# Fitting a nanobody to a bacterial NUDIX hydrolase

The nanobody covers a patch of a bacterial NUDIX hydrolase made of a glutamate-rich helix, nearby strands and adjoining loops. Every structure and binding effect described here comes from computation, and none has been measured.

Target sequence: MAADHDPGALILAAGGIIEKASATGPLVALVFREGHNNQWSLPKGKQDPGETLLETACREVEEETGCRVRLTGFGGVTHYYHGRLPKVVLYWRMALVEDGNFTPSDEVQAVSWLPPAKAAARVAHEDERQLLCKIYKLKAQG

Starting nanobody: QVQLVESGGGLVQAEGSLRLSCLVSGDVLNIIMMGWYRQAPGKQREFVARISNSGVINYADSVRGRFTISKDNSKKTLYLQMGSLQPEDTAVYYCRLWTWNEYWGQGTQVTVSS

Backbone model:
């Protein structure tokens, strides 16, 4: 049914910008995806049937990072192509509650905690970089 | 203001069954998900099962087919029906409620003897 470049075809996904405190300032979680051309990205995943996008964000963050989190706000939206289909990702801001058991999966092989500037430099997708830059520049101008 | 109280734990023989309950007290708005987690001695807390406000259910692979999560909104209660219990299911089981805040119960002990 769906074709590559169908204007009505769209991948909906959601994820999180997870922050934890450290002695040198906040750290943000990134995940490594070998099956996506060895890319670092924010944790996120496709909406399951019946979910709201907020439910997707909470589920995917926990599944991909093993972390327990609480919501702190809305982070923003990114879009880019995944293959030939446009993909829109909604991100919520989150705070780490409990660092859990990360276990590599077919989708995610590693988790890394980085200062925001390094995380923005590491993510493969330009929209994710811009989102991180916007969020953490606003905190720095306080 | 919001409290979660687990009950229904205890000692059971292998292959036995237990039903855990989690009573939610207080006014809770904007529920995202409810779920069960467990912690065995010397291990980190791990996911067991969750049910979203929209009714989407997920299980950990280790319990799929043996455990059933459900909820009763009129009683403000979350349930976990545990069947075919094995010694490795021994743990403290915690109820979790996700809203914009996060709430945990105090836990209930489940011990499965071989």
């Amino acid at each position: 049914m769906a074709a590559d470049h169908d204007p009505g075809a769209l991948i909906l996904a959601a994820g999180g910008i997870i922050e934890k405190a450290s002695a040198t300032g906040p750290l943000v979680a990134l995940v490594f995806r070998e099956g996506h051309n060895n890319q670092w990205s924010l944790p996120k995943g496709k909406q399951d049937p019946g979910e709201t996008l907020l439910e997707t964000a909470c589920r995917e963050v926990e599944e991909e990072t093993g972390c327990r989190v609480r919501l702190t706000g809305f982070g923003g939206v990114t879009h880019y192509y995944h293959g030939r289909l446009p993909k829109v990702v909604l991100y919520w801001r989150m705070a780490l509650v409990e660092d859990g058991n990360f276990t590599p999966s077919d989708e995610v092989q590693a988790v890394s905690w980085l200062p925001p500037a390094k995380a923005a430099a590491r993510v493969a997708h330009e929209d994710e970089r811009q989102l991180l830059c916007k969020i953490y520049k606003l905190k720095a101008q306080g | 203001q919001v409290q979660l109280v687990e009950s229904g734990g205890g000692l059971v023989q292998a292959e036995g069954s237990l039903r855990l309950s989690c009573l939610v007290s207080g006014d809770v708005l904007n529920i995202i998900m409810m779920g069960w987690y467990r912690q065995a001695p010397g291990k980190q807390r791990e996911f067991v099962a969750r049910i979203s406000n929209s009714g989407v259910i997920n299980y950990a692979d280790s319990v799929r087919g043996r455990f059933t999560i459900s909820k009763d909104n009129s009683k403000k209660t979350l349930y976990l029906q545990m069947g075919s219990l094995q010694p490795e299911d021994t743990a403290v089981y915690y109820c979790r409620l996700w809203t914009w805040n996060e709430y945990w119960g105090q836990g209930t002990q489940v011990t499965v003897s071989s």

Residues are numbered sequentially along each chain, without an antibody numbering scheme. Substitutions are always in the binder, and each mutant is built on and compared with the current lead, initially the starting nanobody.

## 1. S54Y + E102L

Claim: S54Y + E102L and the current lead have about equal predicted binding. True or false?

Prediction: False; the mutant binds worse. In the lead, binder S54 in CDR2 hydrogen-bonds to target E55 through both backbone and side chain, while binder E102 in CDR3 rests against target V97. The mutant cannot be placed reliably, but losing serine's compact hydrogen bond may contribute.

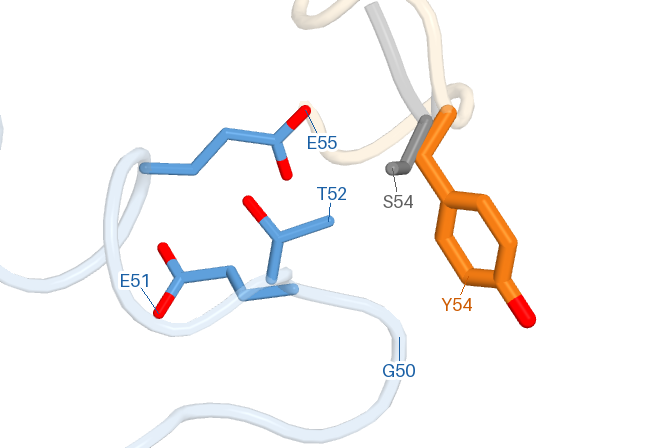
S54Y overlaid on the earlier pose, with the old side chain gray, the new one orange and target G50, E51, T52 and E55 blue. Only one of the repeated predictions is pictured each time, with dashes for its possible hydrogen bonds; the text follows the consensus of the predictions, so the two can differ.

## 2. I32R + S54D

True or false: I32R + S54D changes predicted binding very little.

Prediction: False; binding deteriorates. Binder I32 in CDR1 originally lies against target L54, E55 and C58. The new contacts are uncertain, but arginine brings charge to a partly nonpolar patch, and aspartate may repel target E55.

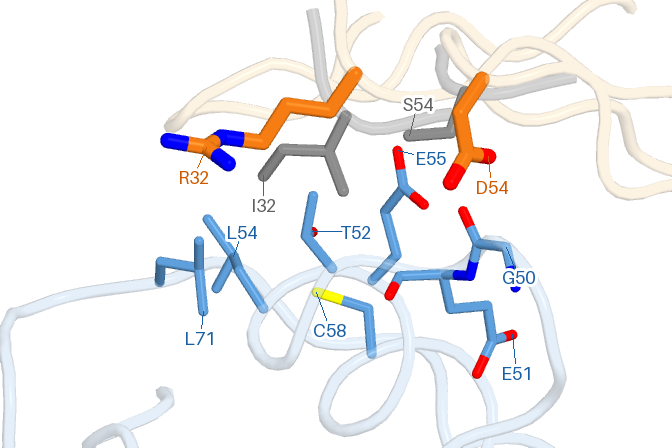
I32R + S54D overlaid on the earlier pose, near target L54, E55 and C58.

## 3. S54G + R96S

Is S54G + R96S expected to bind more strongly?

Prediction: No, more weakly. Binder R96 in CDR3 forms a salt bridge with target E62 and a hydrogen bond to the target V69 backbone. No dependable arrangement emerges for the mutant; removing that arginine, the S54 hydroxyl or both could be responsible.

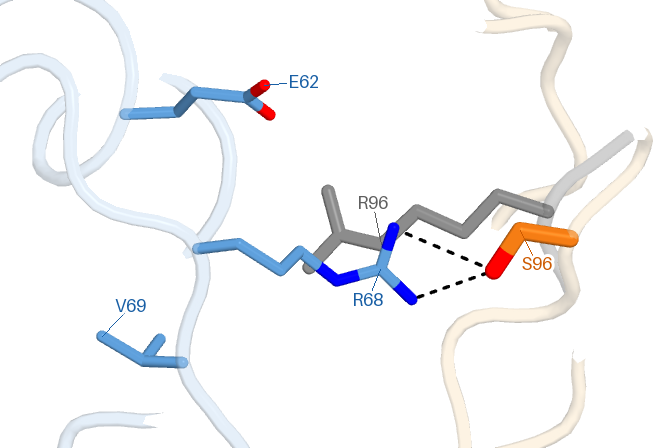
R96S with target E62, R68 and V69.

## 4. S54D + V56H + N58T

Claim: S54D + V56H + N58T roughly matches the current lead in modelled binding. True or false?

Prediction: False; it binds worse. In the lead's CDR2, V56 sits against target G50 and E51, while N58 only grazes target D48 and R59. With three substitutions and an unresolved placement, the cause stays open.

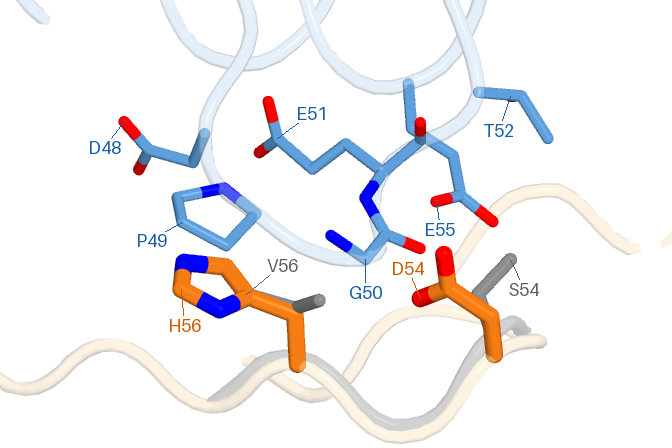
S54D + V56H overlaid on the earlier pose, near target G50, E51 and E55.

## 5. M33F + N53G

True or false: M33F + N53G makes little difference to computed binding.

Prediction: False; binding improves, and this mutant becomes the lead. Binder F33 in CDR1 touches target E55, C58 and R59, as methionine does, and binder G53 in CDR2 keeps the backbone hydrogen bond to E55. A rigid ring may suit the helix, but neither substitution is tested alone. Elsewhere, binder W98 gains contact with target V69, while binder R96 loses its hydrogen bond there.

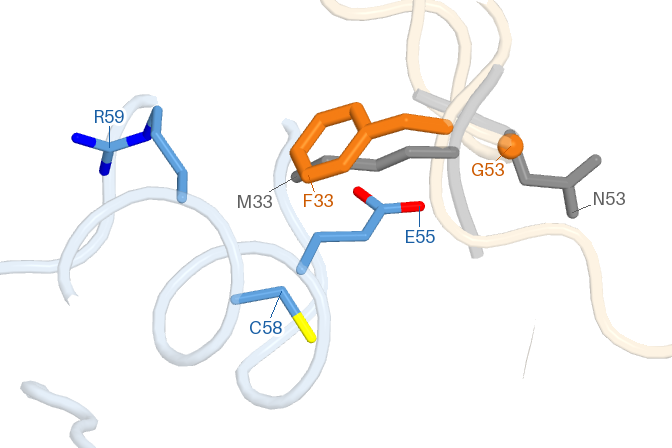
M33F + N53G with target E55, C58 and R59.

## 6. F33Y + S52I

Is F33Y + S52I predicted to be a stronger binder?

Prediction: No, a far weaker one, with no trustworthy placement. Isoleucine removes the hydroxyl through which binder S52 in CDR2 bonds to target E55, while tyrosine adds one to the ring lying against the helix. Either could disturb the fit.

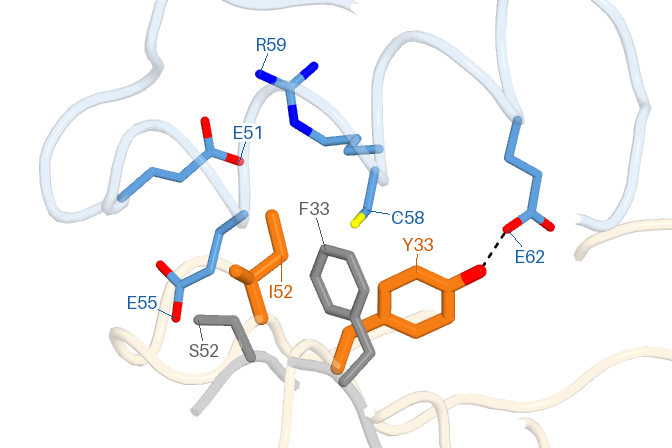
F33Y + S52I with target E55, C58 and R59.

## 7. I32L + S54G

Claim: I32L + S54G is expected to bind about as well as the current lead. True or false?

Prediction: False; it binds far worse. Binder I32 nestles against target L54, E55, C58 and L71. The mutant's geometry is uncertain, but leucine branches differently and may fit poorly, and glycine has no hydroxyl to offer target E55.

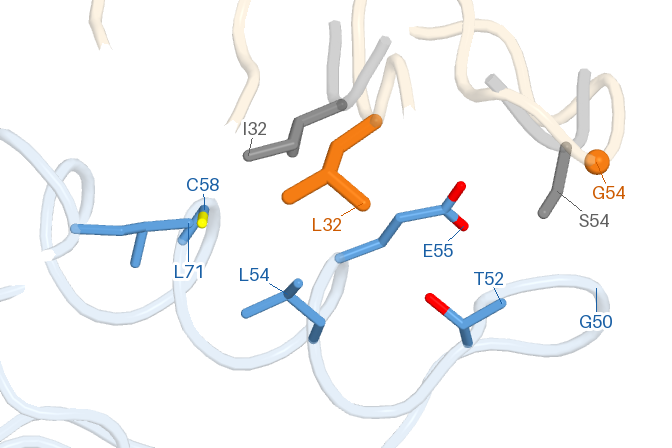
I32L + S54G with target L54, E55, C58 and L71.

## 8. G53L + W100S

True or false: G53L + W100S leaves predicted binding nearly unchanged.

Prediction: False; binding deteriorates sharply, and the new contacts cannot be assigned. Binder W100 in CDR3 covers target L71, T72 and G73, a surface serine is probably too small to span. Leucine might also strain the binder turn where G53 bonds to target E55.

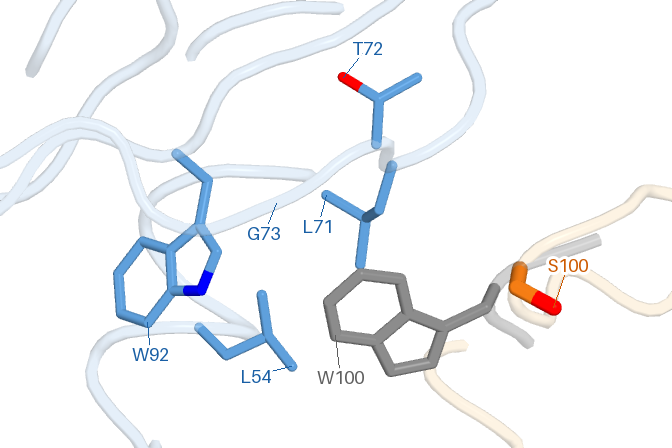
W100S with target L71, T72 and G73.

## 9. S52T + W98Q + W100F

Is S52T + W98Q + W100F modelled as a stronger binder?

Prediction: Yes, stronger, and all three substitutions carry forward. In CDR3, Q98 trades tryptophan's packing against target C58 and V69 for a hydrogen bond to the V69 backbone. Binder F100 gives up target T72 and G73 but keeps L71 and adds a backbone-to-backbone hydrogen bond with it. Pairing with this strand plausibly helps. Binder T52 still bonds to target E55, although binder F33 loses its helix contacts.

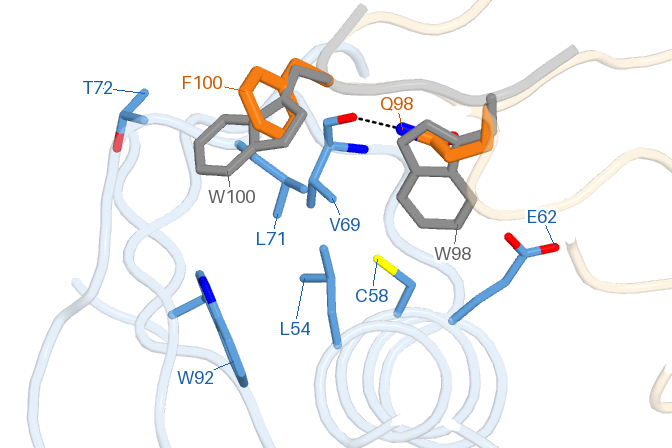
W98Q + W100F with target C58, V69 and L71.

## 10. V56K

Claim: V56K and the current lead have similar computed binding. True or false?

Prediction: False; the mutant binds far worse. Lysine keeps contact with target E51 and gains a salt bridge to target D48, but loses valine's contact with target G50 and approaches positively charged target R59. Binder R50 also stops packing against R59. Repulsion and lost packing apparently outweigh the new bridge.

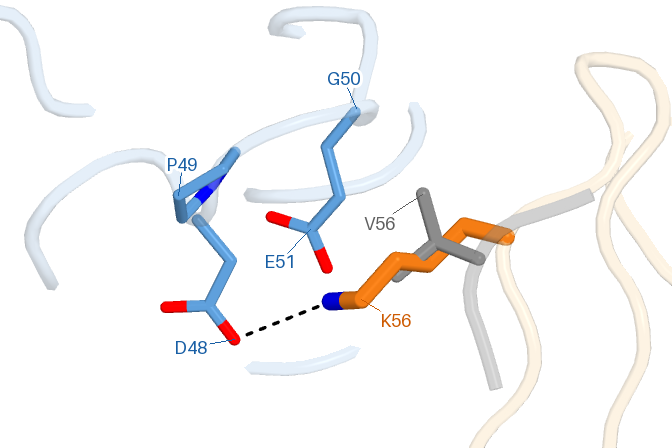
V56K with target D48, P49, G50 and E51.

## 11. T52S

True or false: T52S has very little effect on predicted binding.

Prediction: False; binding improves, so serine returns to the lead. Both residues hydrogen-bond to target E55, but with serine, binder F33 regains target E55, C58 and R59, even as binder Q98 loses its bond to target V69. Threonine's methyl group may crowd this spot. The gain in mutant 9 therefore seems to come from W98Q + W100F.

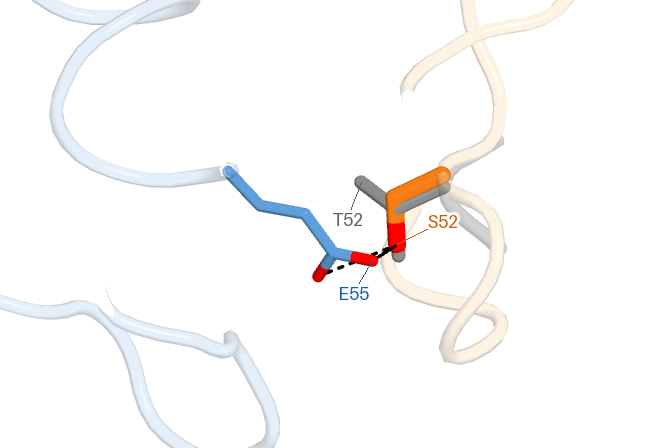
T52S with target E55.

## 12. V56G + Q98M

Is V56G + Q98M expected to be a stronger binder?

Prediction: No, a much weaker one, whose position on the target is unclear. Glycine removes the side chain resting on target G50 and E51. Binder Q98 only brushes target C58 and V69 in the lead, but replacing its amide with nonpolar methionine could also matter.

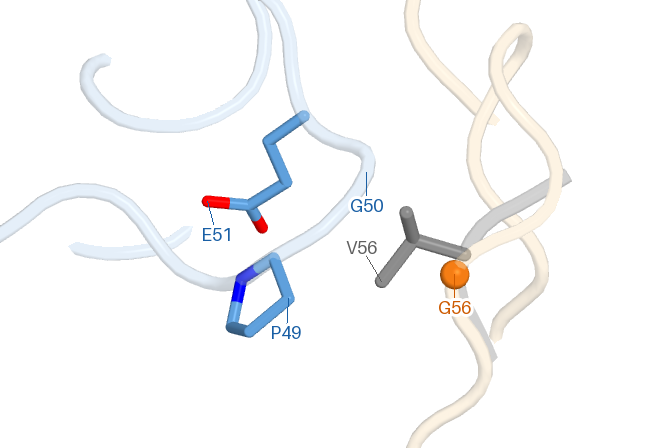
V56G with target P49, G50 and E51.

## 13. F100L + E102Q

Claim: F100L + E102Q is predicted to bind about as well as the current lead. True or false?

Prediction: False; it binds better and takes the lead. Binder L100 preserves the packing and backbone bond with target L71. Binder Q102 exchanges a salt bridge to target R68 for packing against R68 and V97. Binder framework residues Y37 and R45 also engage R68, and binder Q98 again bonds to target V69. These gains may offset binder F33 losing target E55 and R59.

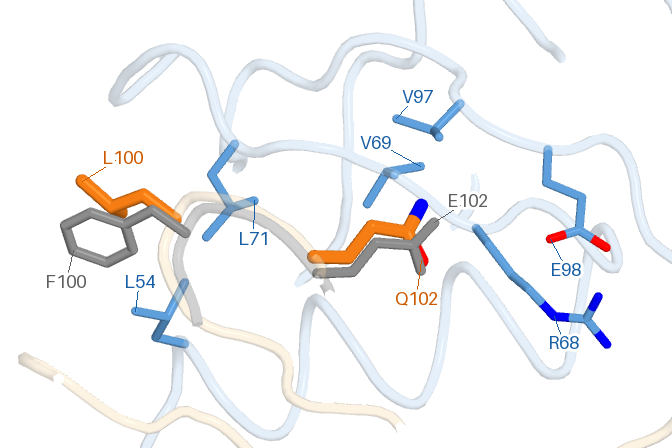
F100L + E102Q with target R68, L71 and V97.

## 14. S52R + R96E + T99F

True or false: S52R + R96E + T99F hardly alters modelled binding.

Prediction: False; binding deteriorates greatly, and no reliable complex emerges. Reversing the charge of binder R96 probably turns attraction to target E62 into repulsion, and arginine may be too bulky for serine's place beside target E55. Binder T99 in CDR3 only skims target L71, so its role is unclear.

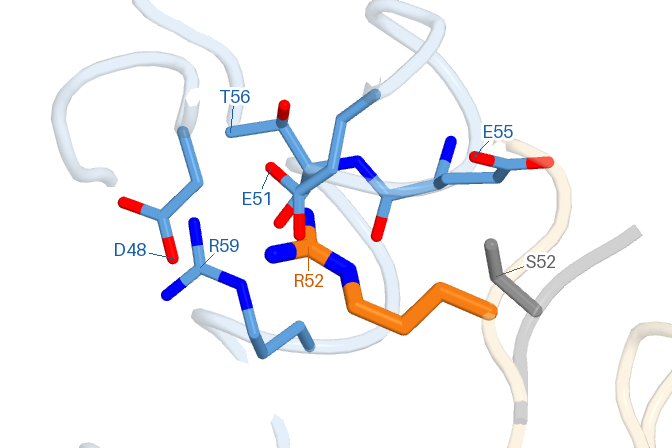
S52R overlaid on the earlier pose, near target E51, E55 and R59.

## 15. I32L + N101S

Does I32L + N101S strengthen predicted binding?

Prediction: No, it binds far more weakly, and its contacts are undetermined. In the lead, binder N101 in CDR3 leans on target R70, which serine may not reach. I32L also appears in mutant 7, suggesting that the patch around target L54 prefers isoleucine's shape.

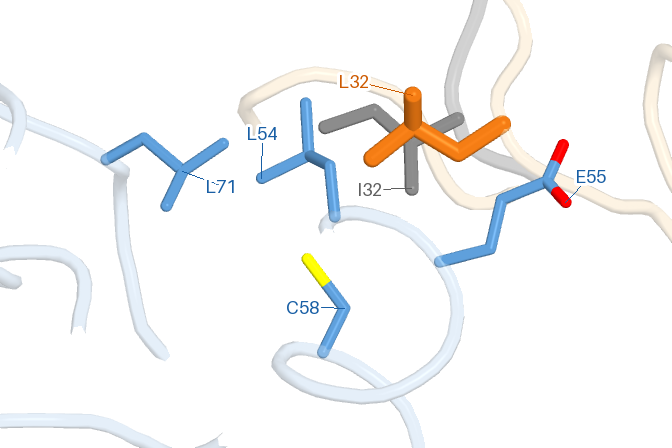
I32L with target L54, E55, C58 and L71.

## 16. G53D + L100Y

Claim: G53D + L100Y and the current lead are about equal in expected binding. True or false?

Prediction: False; the mutant binds better and becomes the lead. Binder D53 keeps the backbone bond to target E55, and binder Y100 keeps both interactions with target L71. Elsewhere, binder R50 gains a salt bridge to target E62, and binder Q102 bonds to the target V69 backbone, so the benefit may be indirect.

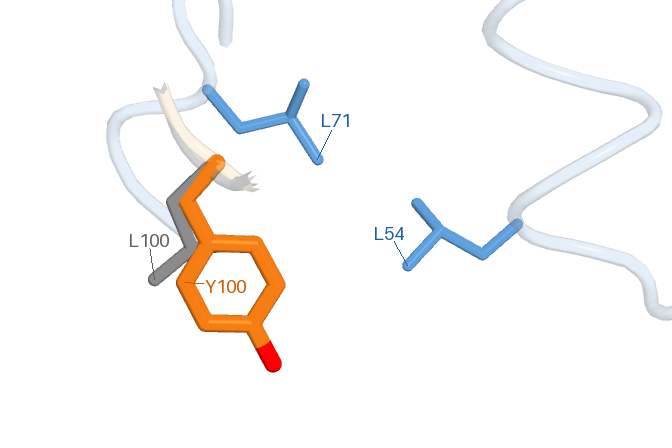
L100Y with target L54 and L71.

## What this target wants from a binder

The best design is mutant 16, which carries M33F + N53D + W98Q + W100Y + E102Q and is predicted to bind far better than the starting nanobody, with a confidently modelled interface.

Final sequence: QVQLVESGGGLVQAEGSLRLSCLVSGDVLNIIFMGWYRQAPGKQREFVARISDSGVINYADSVRGRFTISKDNSKKTLYLQMGSLQPEDTAVYYCRLQTYNQYWGQGTQVTVSS

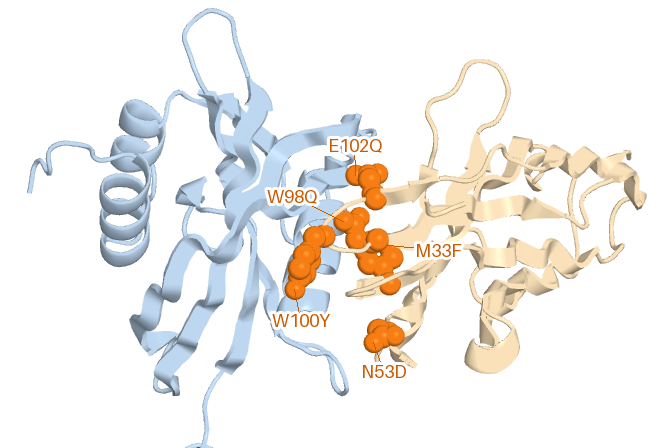
The final complex, with the target pale blue, the binder pale orange and side chains that differ from the start as orange spheres.

Around the target helix, the predictions favor small hydroxyl side chains, binder S52 and S54, facing target E55, and positive ones, binder R50 and R96, facing target E62. Binder I32, F33 and V56 supply nonpolar packing. Binder position 53 bonds through its backbone and accommodates asparagine, glycine or aspartate.

Along the target strand, they favor glutamines at binder positions 98 and 102, bonding to the target V69 backbone, and an aromatic residue or leucine at binder position 100, against target L71.

The predictions disfavor lysine at binder position 56 and threonine at 52, each compared in isolation. They also argue against replacing binder I32, S54 or R96, or shrinking position 100 to serine, though that evidence comes only from combined substitutions.